# Reading substitutions in a helical minibinder against a histidine-containing phosphotransfer protein

The target is the histidine-containing phosphotransfer protein from *Rubroshorea leprosula*, possibly a single domain of it.

Target sequence: MANNREALNNRLIALISSMEQEGMVDHRLAEARDLKEIISPFFFAELIPTFSSDAFNTLRELTAALAKTDLDFHQLAELCIKIRGSTSCIGACRMADACVRLSQAIDARSKEECMSAFEILKNEYLALYEKLDKIVELERMILSHETDD

Starting minibinder sequence: DKIDDKFFKFIFKIIKQVIDGGEDDDDDIEDIPDPEIFIEFAKVQNNDLAKAQLRFFLRFLLKFVEKRIKKSGNSKFYKIFKKFLKKLLKILD

In silico complex, binder last:
Amino acid sequence: MANNREALNNRLIALISSMEQEGMVDHRLAEARDLKEIISPFFFAELIPTFSSDAFNTLRELTAALAKTDLDFHQLAELCIKIRGSTSCIGACRMADACVRLSQAIDARSKEECMSAFEILKNEYLALYEKLDKIVELERMILSHETDD
Amino acid sequence: DKIDDKFFKFIFKIIKQVIDGGEDDDDDIEDIPDPEIFIEFAKVQNNDLAKAQLRFFLRFLLKFVEKRIKKSGNSKFYKIFKKFLKKLLKILD
């Protein structure tokens, strides 16, 4: 049945695999999920929303920093490496590549290039978030079946 | 990417060392992790990306562990893990 624990887990694995085939994520996302076996059954269901919230907040800070008349490129670089770090940690390699593009624009000290790279980064976050939201839903459903056991 | 692979292997070493080392004594602050972990930590300090990845993950783990302590009472494992994570985060500063 589609909603039993095994079927839900197969759907989640298939979703992660499709994200890998698309190039959105690499092997690190599945490996991060494997840490639930070592740390806690709740690990992955808490990691993913924490990343999503942290990334959203950092994107909001970047929006505000890029709205300034005189850009603080040091501030931009700090925000960029922060979101690149968290993005890389979960294996979101396509969004991490967008972070690299923004980092290059910051190094060039070009506001126009920063704005362009940042729009791409925001779009990659939205695409990733859509998939991560489904991942969290499936993981939480799997956990509810474990508590029913 | 070789740096990213080293990051995950380093995280697994941290977790395994806490699991293996947390058996006998709650208050033994002298149960310091294997020196190899600190040598790898020093190498991470010279790589801004690796440092940012590790800072995010360790901060998440600390919050996660603190939440588990509140829900499970004072689990010995989570107390030891919390102390270890705080030491590592302090080193990153």

Every structure and binding effect described here comes from calculation; none was measured at the bench.

## 1. Positions 8, 48 and 56

The first design changes F to N at position 8 in helix 1, and D to H at position 48 and F to V at position 56, both in helix 3. It is a much poorer predicted binder than the starting design, which stays the current lead. In the lead, F8 lies against the target's R28, D48 makes only marginal contact with I81, and F56 fills a pocket formed by L47, F51, D54, S86 and C89. The new complex is not modelled confidently enough to read its contacts. A likely factor is the loss of two large aromatic side chains, though the three substitutions cannot be separated.

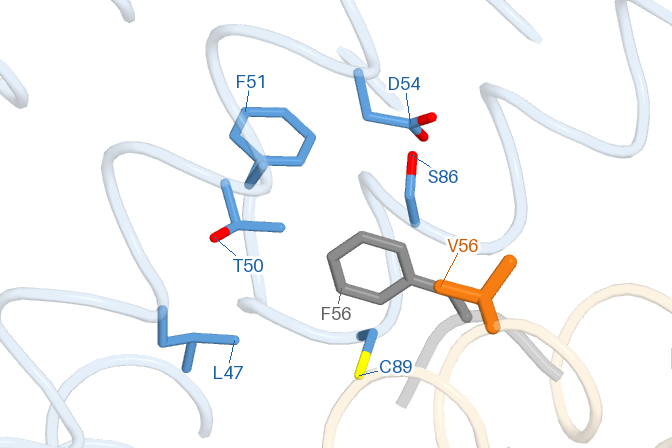
F to V at position 56, with the old side chain in gray, the new one in orange and the target's L47, T50, F51, D54, S86 and C89 in blue, the variant laid onto the earlier design's pose. Here and below, any dashes link polar atoms that lie close in one sampled model; only those that persist from model to model count as bonds in the text.

## 2. Positions 8, 48, 49 and 68

Next come F to I at position 8, D to N at 48, L to E at 49 and R to D at 68, the last three in helix 3. The calculation strongly disfavors this design, and the lead is kept. E49 does gain a salt bridge with the target's R84, but it gives up L49's contact with I81. I8 no longer holds R28, and D68 loses the salt bridge that R68 makes with the target's E46. Binder residues D4, F7 and F12 lose contacts too. Reversing the charge at 68 probably hurts, since it sets an acid near an acid; the new pairing at 49 does not make up the difference.

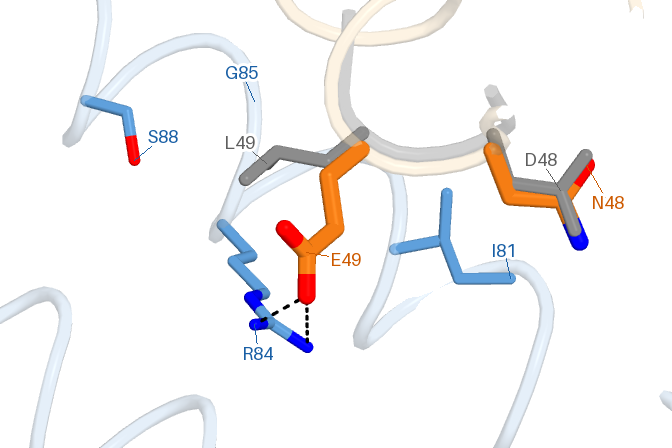
L to E at position 49 and D to N at position 48, with the target's I81, R84, G85 and S88.

## 3. Positions 49, 60 and 68

This design puts M in place of L at position 49, M in place of F at 60 and V in place of R at 68, all in helix 3. It falls far behind the current lead in the prediction, so none of the three is carried forward. M49 keeps the target's R84 and reaches G85, but leaves I81. M60 still touches F43, L47 and T50, yet loses F60's contact with E46. V68 has no charge to pair with E46, and F7 drops its contact with C89. The lost charge pair is a plausible contributor, but the trial does not isolate it.

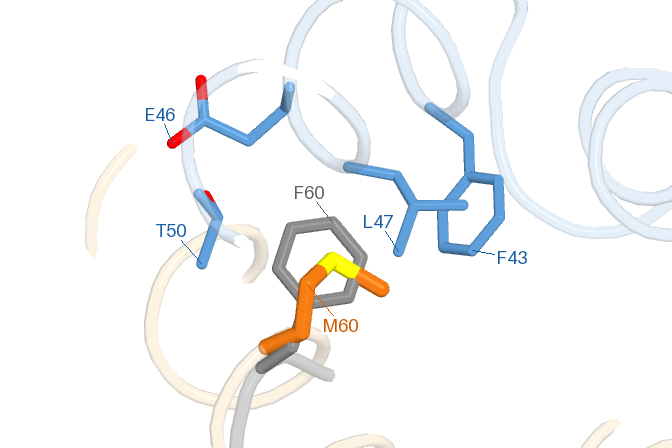
F to M at position 60, with the target's F43, E46, L47 and T50.

## 4. Positions 7, 15, 48 and 49

Here F becomes V at position 7 and I becomes F at 15, both in helix 1, while D becomes L at 48 and L becomes S at 49 in helix 3. Predicted binding is weaker, and the lead stands. V7 loses F7's contact with the target's C89 and only grazes I38 and I39. F15 finds no lasting partner, where I15 had rested on I38 and I39. L48 now covers I81, while S49 trades its greasy contacts for a hydrogen bond to R84. The salt bridges from D4 to R28 and from R68 to E46 also disappear. One reading is that the gain at 48 is too small to offset losses spread along both helices.

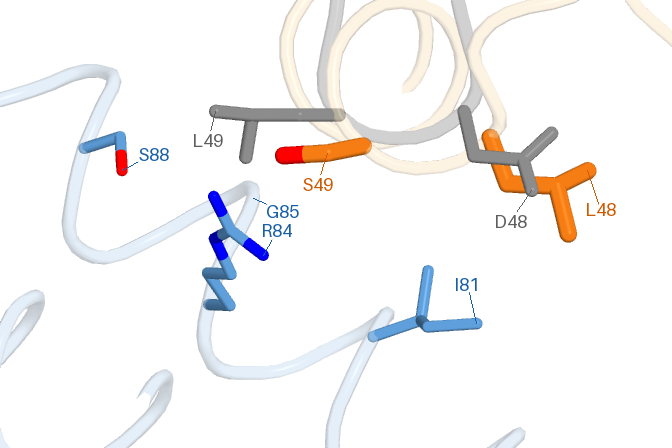
L to S at position 49 and D to L at position 48, with the target's I81, R84, G85 and S88.

## 5. Positions 7, 49, 57 and 64

The substitutions are F to L at position 7 in helix 1, and L to P at 49, F to N at 57 and F to L at 64 in helix 3. This is a far poorer predicted binder, and the current lead is unchanged. In that lead, F57 meets the target's L35, F43 and C89, and F64 covers I39, S40, F42, F43 and E46. No reliable pose emerges for the new design, so its contacts cannot be compared. Proline is a poor fit inside a helix, which may well matter here, but three phenylalanines are lost in the same step.

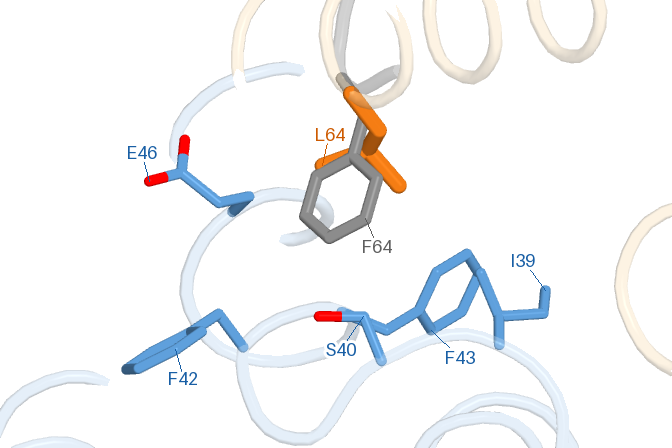
F to L at position 64, with the target's I39, S40, F42, F43 and E46.

## 6. Positions 7, 52 and 53

This design combines F to I at position 7 in helix 1 with A to Y at 52 and Q to N at 53 in helix 3. It comes out behind the current lead, which is retained. Y52 keeps A52's contact with the target's I81 and adds K82. N53 stays on G85 but exchanges S88 for C89. I7, however, loses its hold on C89, and F56 no longer reaches L47. The added contact at 52 evidently does not compensate; the smaller, non-aromatic side chain at 7 may be part of the cost.

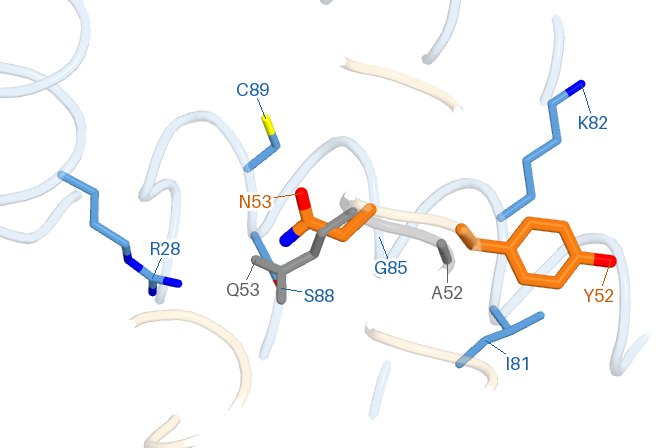
Q to N at position 53 and A to Y at position 52, with the target's R28, I81, K82, G85, S88 and C89.

## 7. Positions 49, 57 and 78

Now L changes to Q at position 49 and F to R at 57, both in helix 3, and Y to L at 78 in helix 4. The design is predicted to bind much more weakly, and the lead remains in place. L49 had rested on the target's I81 and R84, F57 on L35, F43 and C89, and Y78 only lightly on I39 and S40. The new arrangement is too uncertain to interpret contact by contact. A charged arginine suits the largely greasy surroundings of position 57 badly, which offers a reasonable, unisolated explanation.

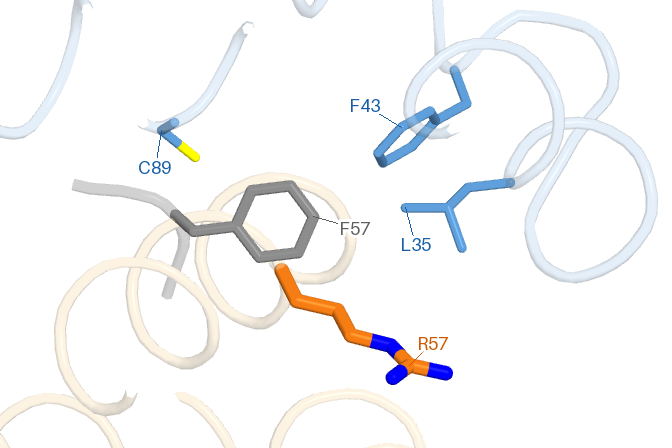
F to R at position 57, with the target's L35, F43 and C89, the variant laid onto the earlier design's pose.

## 8. Positions 4, 60 and 68

The changes are D to S at position 4 in helix 1, and F to Y at 60 and R to G at 68 in helix 3. The calculation disfavors the result, and the current lead continues. Y60 looks good on paper: it keeps all of F60's contacts, with the target's F43, E46, L47 and T50, and its side chain adds hydrogen bonds to the backbone of F43 and L47. S4 still touches R28 and hydrogen-bonds to it, but without a salt bridge. G68 loses its link to E46. Giving up charge pairing may outweigh the new hydrogen bonds, though Y60 itself is never tested alone.

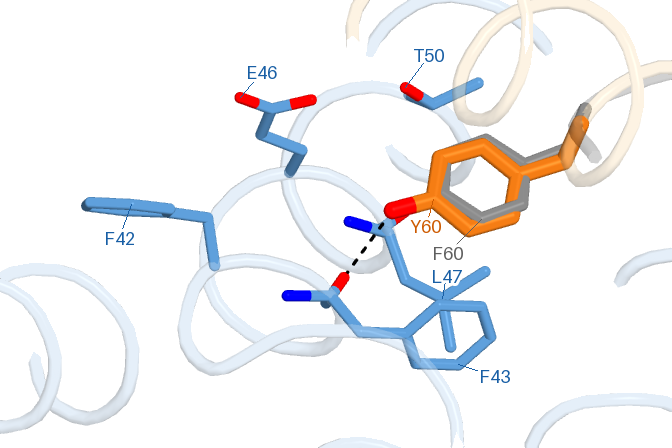
F to Y at position 60, with the target's F42, F43, E46, L47 and T50.

## 9. Positions 49, 56 and 68

Three helix 3 residues change: L to A at position 49, F to L at 56 and R to F at 68. Predicted binding is far weaker than the lead's, so the lead is kept. Before the change, L49 covers the target's I81 and R84, F56 occupies the L47, F51, D54, S86 and C89 pocket, and R68 pairs with E46. Afterwards, no trustworthy interface is modelled. All three substitutions remove size or charge that had a partner, a likely but undivided cause.

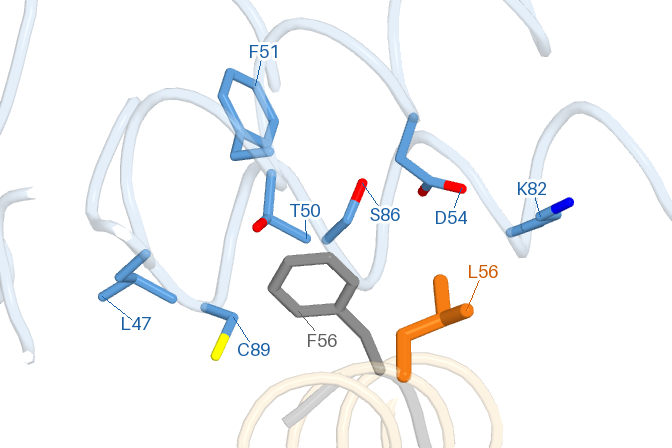
F to L at position 56, with the target's L47, T50, F51, D54, K82, S86 and C89, the variant laid onto the earlier design's pose.

## 10. Positions 49, 52, 56 and 68

Helix 3 changes again, with L to M at position 49, A to V at 52, F to G at 56 and R to K at 68. This design is a far poorer predicted binder, and nothing is carried forward. A52 had sat against the target's I81, and F56 had filled its pocket beside C89. The new pose is too unsure to show what replaces them. Glycine leaves that pocket without any side chain to fill it, probably a serious loss. K68 keeps the positive charge, but its own effect is hidden among the others.

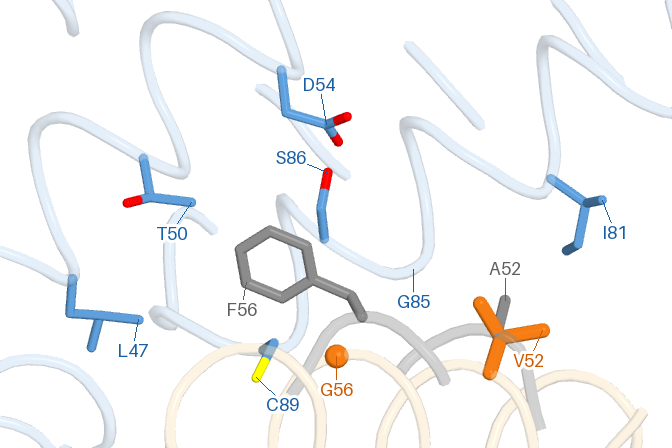
F to G at position 56 and A to V at position 52, with the target's L47, T50, D54, I81, G85, S86 and C89, the variant laid onto the earlier design's pose.

## 11. Positions 8, 56 and 61

This design takes F to V at position 8 in helix 1, and F to Y at 56 and L to I at 61 in helix 3. It comes out behind in the prediction, and the lead holds. Y56 gains a hydrogen bond to the target's D54 and keeps S86 and C89, but loses L47 and F51. I61 stays on F43 just as L61 did. V8 lets go of R28, and D4, F7 and F12 each lose a contact. The extra polar group at 56 may fit the greasy part of the pocket less well, while the smaller V8 may loosen helix 1.

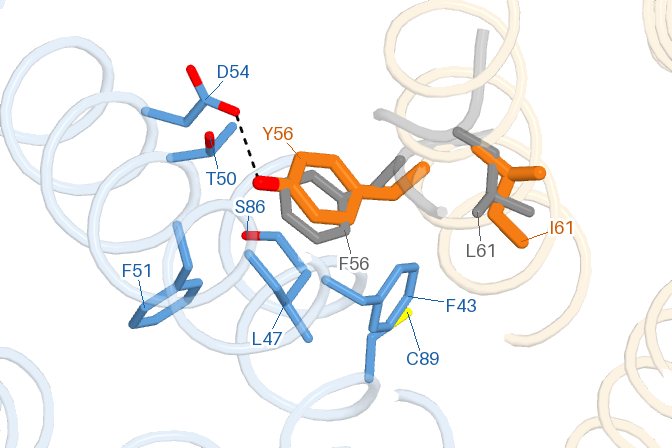
F to Y at position 56 and L to I at position 61, with the target's F43, L47, T50, F51, D54, S86 and C89.

## 12. Positions 4, 19, 53 and 57

The substitutions are D to V at position 4 and I to F at 19 in helix 1, and Q to M at 53 and F to M at 57 in helix 3. The calculation favors this design, which becomes the current lead with all four changes. F19 now sits firmly on the target's I38 and I39, where I19 had only brushed I38. M53 keeps G85 and S88 and adds C89. V4 loses its salt bridge with R28, but neighboring D5 forms one. M57 keeps C89 while giving up L35 and F43, and I15 gains L35 as F12 leaves I38. Greater greasy contact at 19 and 53 is a plausible source of the gain, shared among four changes.

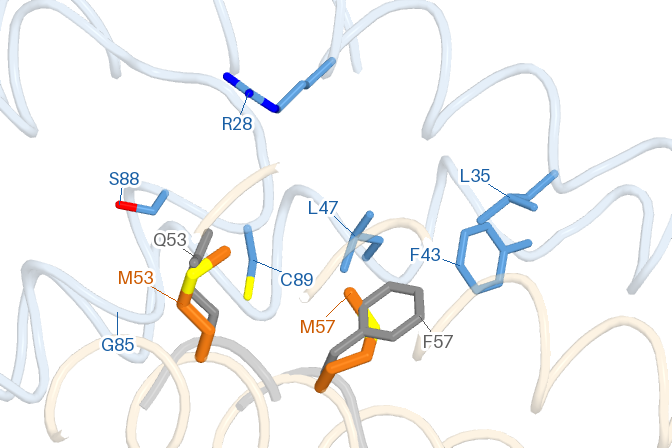
Q to M at position 53 and F to M at position 57, with the target's R28, L35, F43, L47, G85, S88 and C89.

## 13. Positions 5, 9 and 83

On the new lead, D becomes E at position 5 and K becomes Q at 9, both in helix 1, and K becomes D at 83 in helix 4. The design is a poorer predicted binder, so the lead does not change. E5 keeps the salt bridge with the target's R28 and hydrogen-bonds to H27, but its charge now lies close to that of E31. Q9 makes slight contact with E31, position 83 touches nothing before or after, and F7 loses C89. Repulsion between E5 and E31 may contribute.

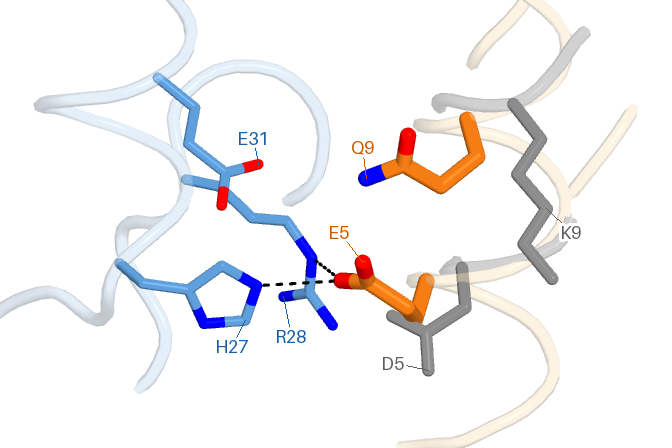
D to E at position 5 and K to Q at position 9, with the target's H27, R28 and E31.

## 14. Positions 5, 12, 49 and 53

Here D changes to E at position 5 and F to Y at 12 in helix 1, with L to V at 49 and M to I at 53 in helix 3. Predicted binding is weaker, and the current lead stays. This time E5 loses the salt bridge with the target's R28. Y12 moves from L35 to I38, V49 keeps R84 but not I81, and I53 retains all of M53's contacts. F8, I15 and K67 each lose a contact as well. The missing charge pair and the shorter side chain at 49 are both reasonable suspects.

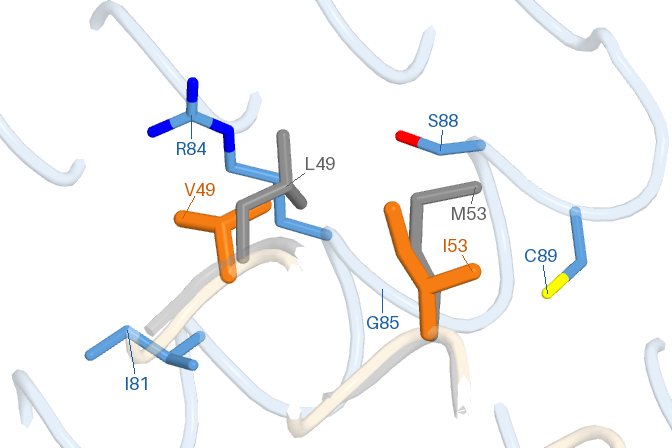
M to I at position 53 and L to V at position 49, with the target's I81, R84, G85, S88 and C89.

## 15. Positions 19, 20 and 56

This design replaces F with L at position 19 in helix 1, D with F at 20 in the loop that follows, and F with H at 56 in helix 3. It lands far behind the lead in the prediction, and the lead is kept. F19 had rested on the target's I38 and I39, D20 had grazed I38, and F56 had filled its pocket, which in this lead also includes T50. The model gives no dependable view of the replacements. Histidine is more polar than phenylalanine, so it may suit that pocket poorly.

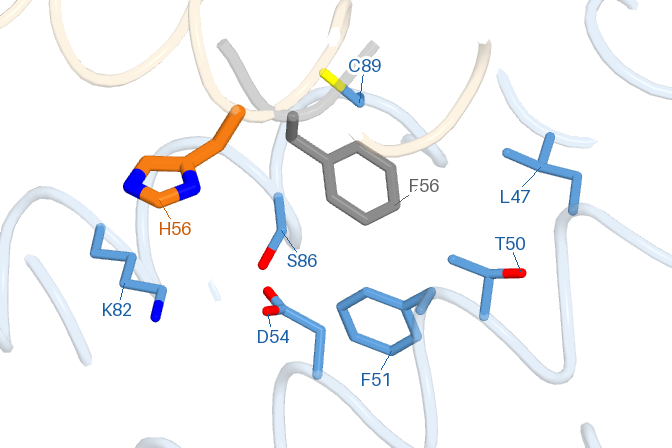
F to H at position 56, with the target's L47, T50, F51, D54, K82, S86 and C89, the variant laid onto the earlier design's pose.

## 16. Positions 1, 5, 49 and 56

The changes are D to I at position 1 in the leading loop, D to Y at 5 in helix 1, and L to D at 49 and F to V at 56 in helix 3. The calculation strongly disfavors them together, and the lead remains. D1 had only skimmed the target's R28, whereas D5 paired with it; L49 had covered I81 and R84. With no confident interface to inspect, the losses cannot be ranked. Removing the acid at 5 and placing one at greasy position 49 both plausibly count against the design.

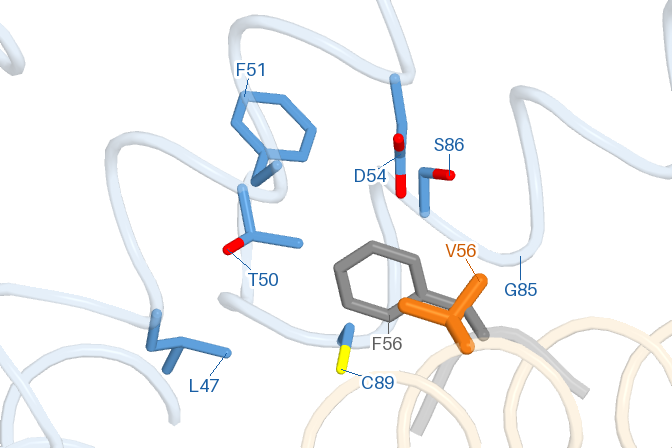
F to V at position 56, with the target's L47, T50, F51, D54, G85, S86 and C89.

## 17. Positions 9, 50 and 78

The last design makes K to Q at position 9 in helix 1, A to G at 50 in helix 3 and Y to F at 78 in helix 4. It is a better predicted binder than the current lead and replaces it, with all three changes carried forward. Positions 9 and 50 have no lasting target contact before or after. F78 still makes only light contact with the target's I39, now touching S40 as well. These contacts do not explain the improvement, and no single substitution can claim it.

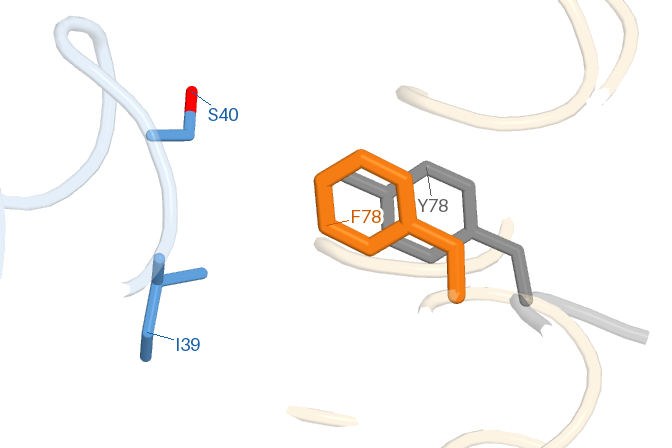
Y to F at position 78, with the target's I39 and S40.

This is the best design overall, and it is predicted to bind far more strongly than the starting one.

Final minibinder sequence: DKIVDKFFQFIFKIIKQVFDGGEDDDDDIEDIPDPEIFIEFAKVQNNDLGKAMLRFMLRFLLKFVEKRIKKSGNSKFFKIFKKFLKKLLKILD

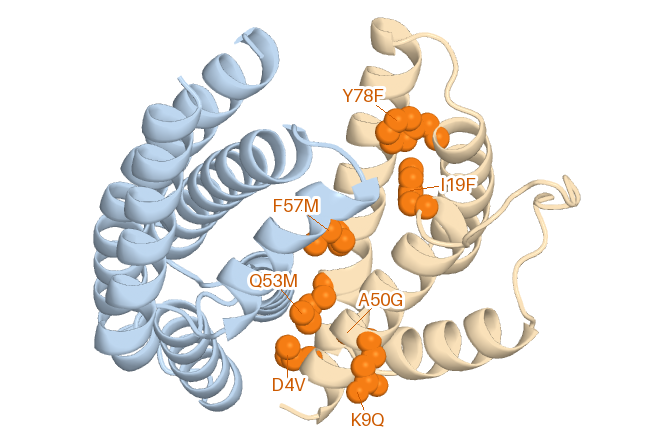
The whole final complex, with the target in pale blue, the binder in pale orange and the side chains that differ from the start as orange spheres.

## What this target wants from a binder

The predictions favor two binder helices, 1 and 3, that present a broad greasy surface with charges at its edges. Most substitutions were tested in groups, so these lessons describe patterns, not proven single effects.

Position 56 carries the clearest one. Phenylalanine fills the pocket around the target's L47, T50, F51, D54, S86 and C89, and every design replacing it with V, L, G, H or Y does worse. Phenylalanine is also the safer choice at 7, 8, 60 and 64, where no tested replacement comes out ahead. At 49, leucine over I81 and R84 outlasts polar, acidic, smaller and proline substitutes, and methionine too.

Not every greasy position needs an aromatic ring. Methionine at 53 and 57 and phenylalanine at 19 belong to a favored group, while asparagine or arginine at 57 appears only in designs that fall far behind.

For charge, the predictions favor an acid near the target's R28, with aspartate at 5 preferred to the longer glutamate, and basic residues at 67 and 68 facing E46. Position 4 can lose its acid, at least when D5 takes over the pairing.

What to avoid, then, is shrinking the pocket-filling side chains, placing polar or charged groups at 49 or 57, and removing the basic residue at 68. A new hydrogen bond or salt bridge is no guarantee either: several designs gain one and still come out behind.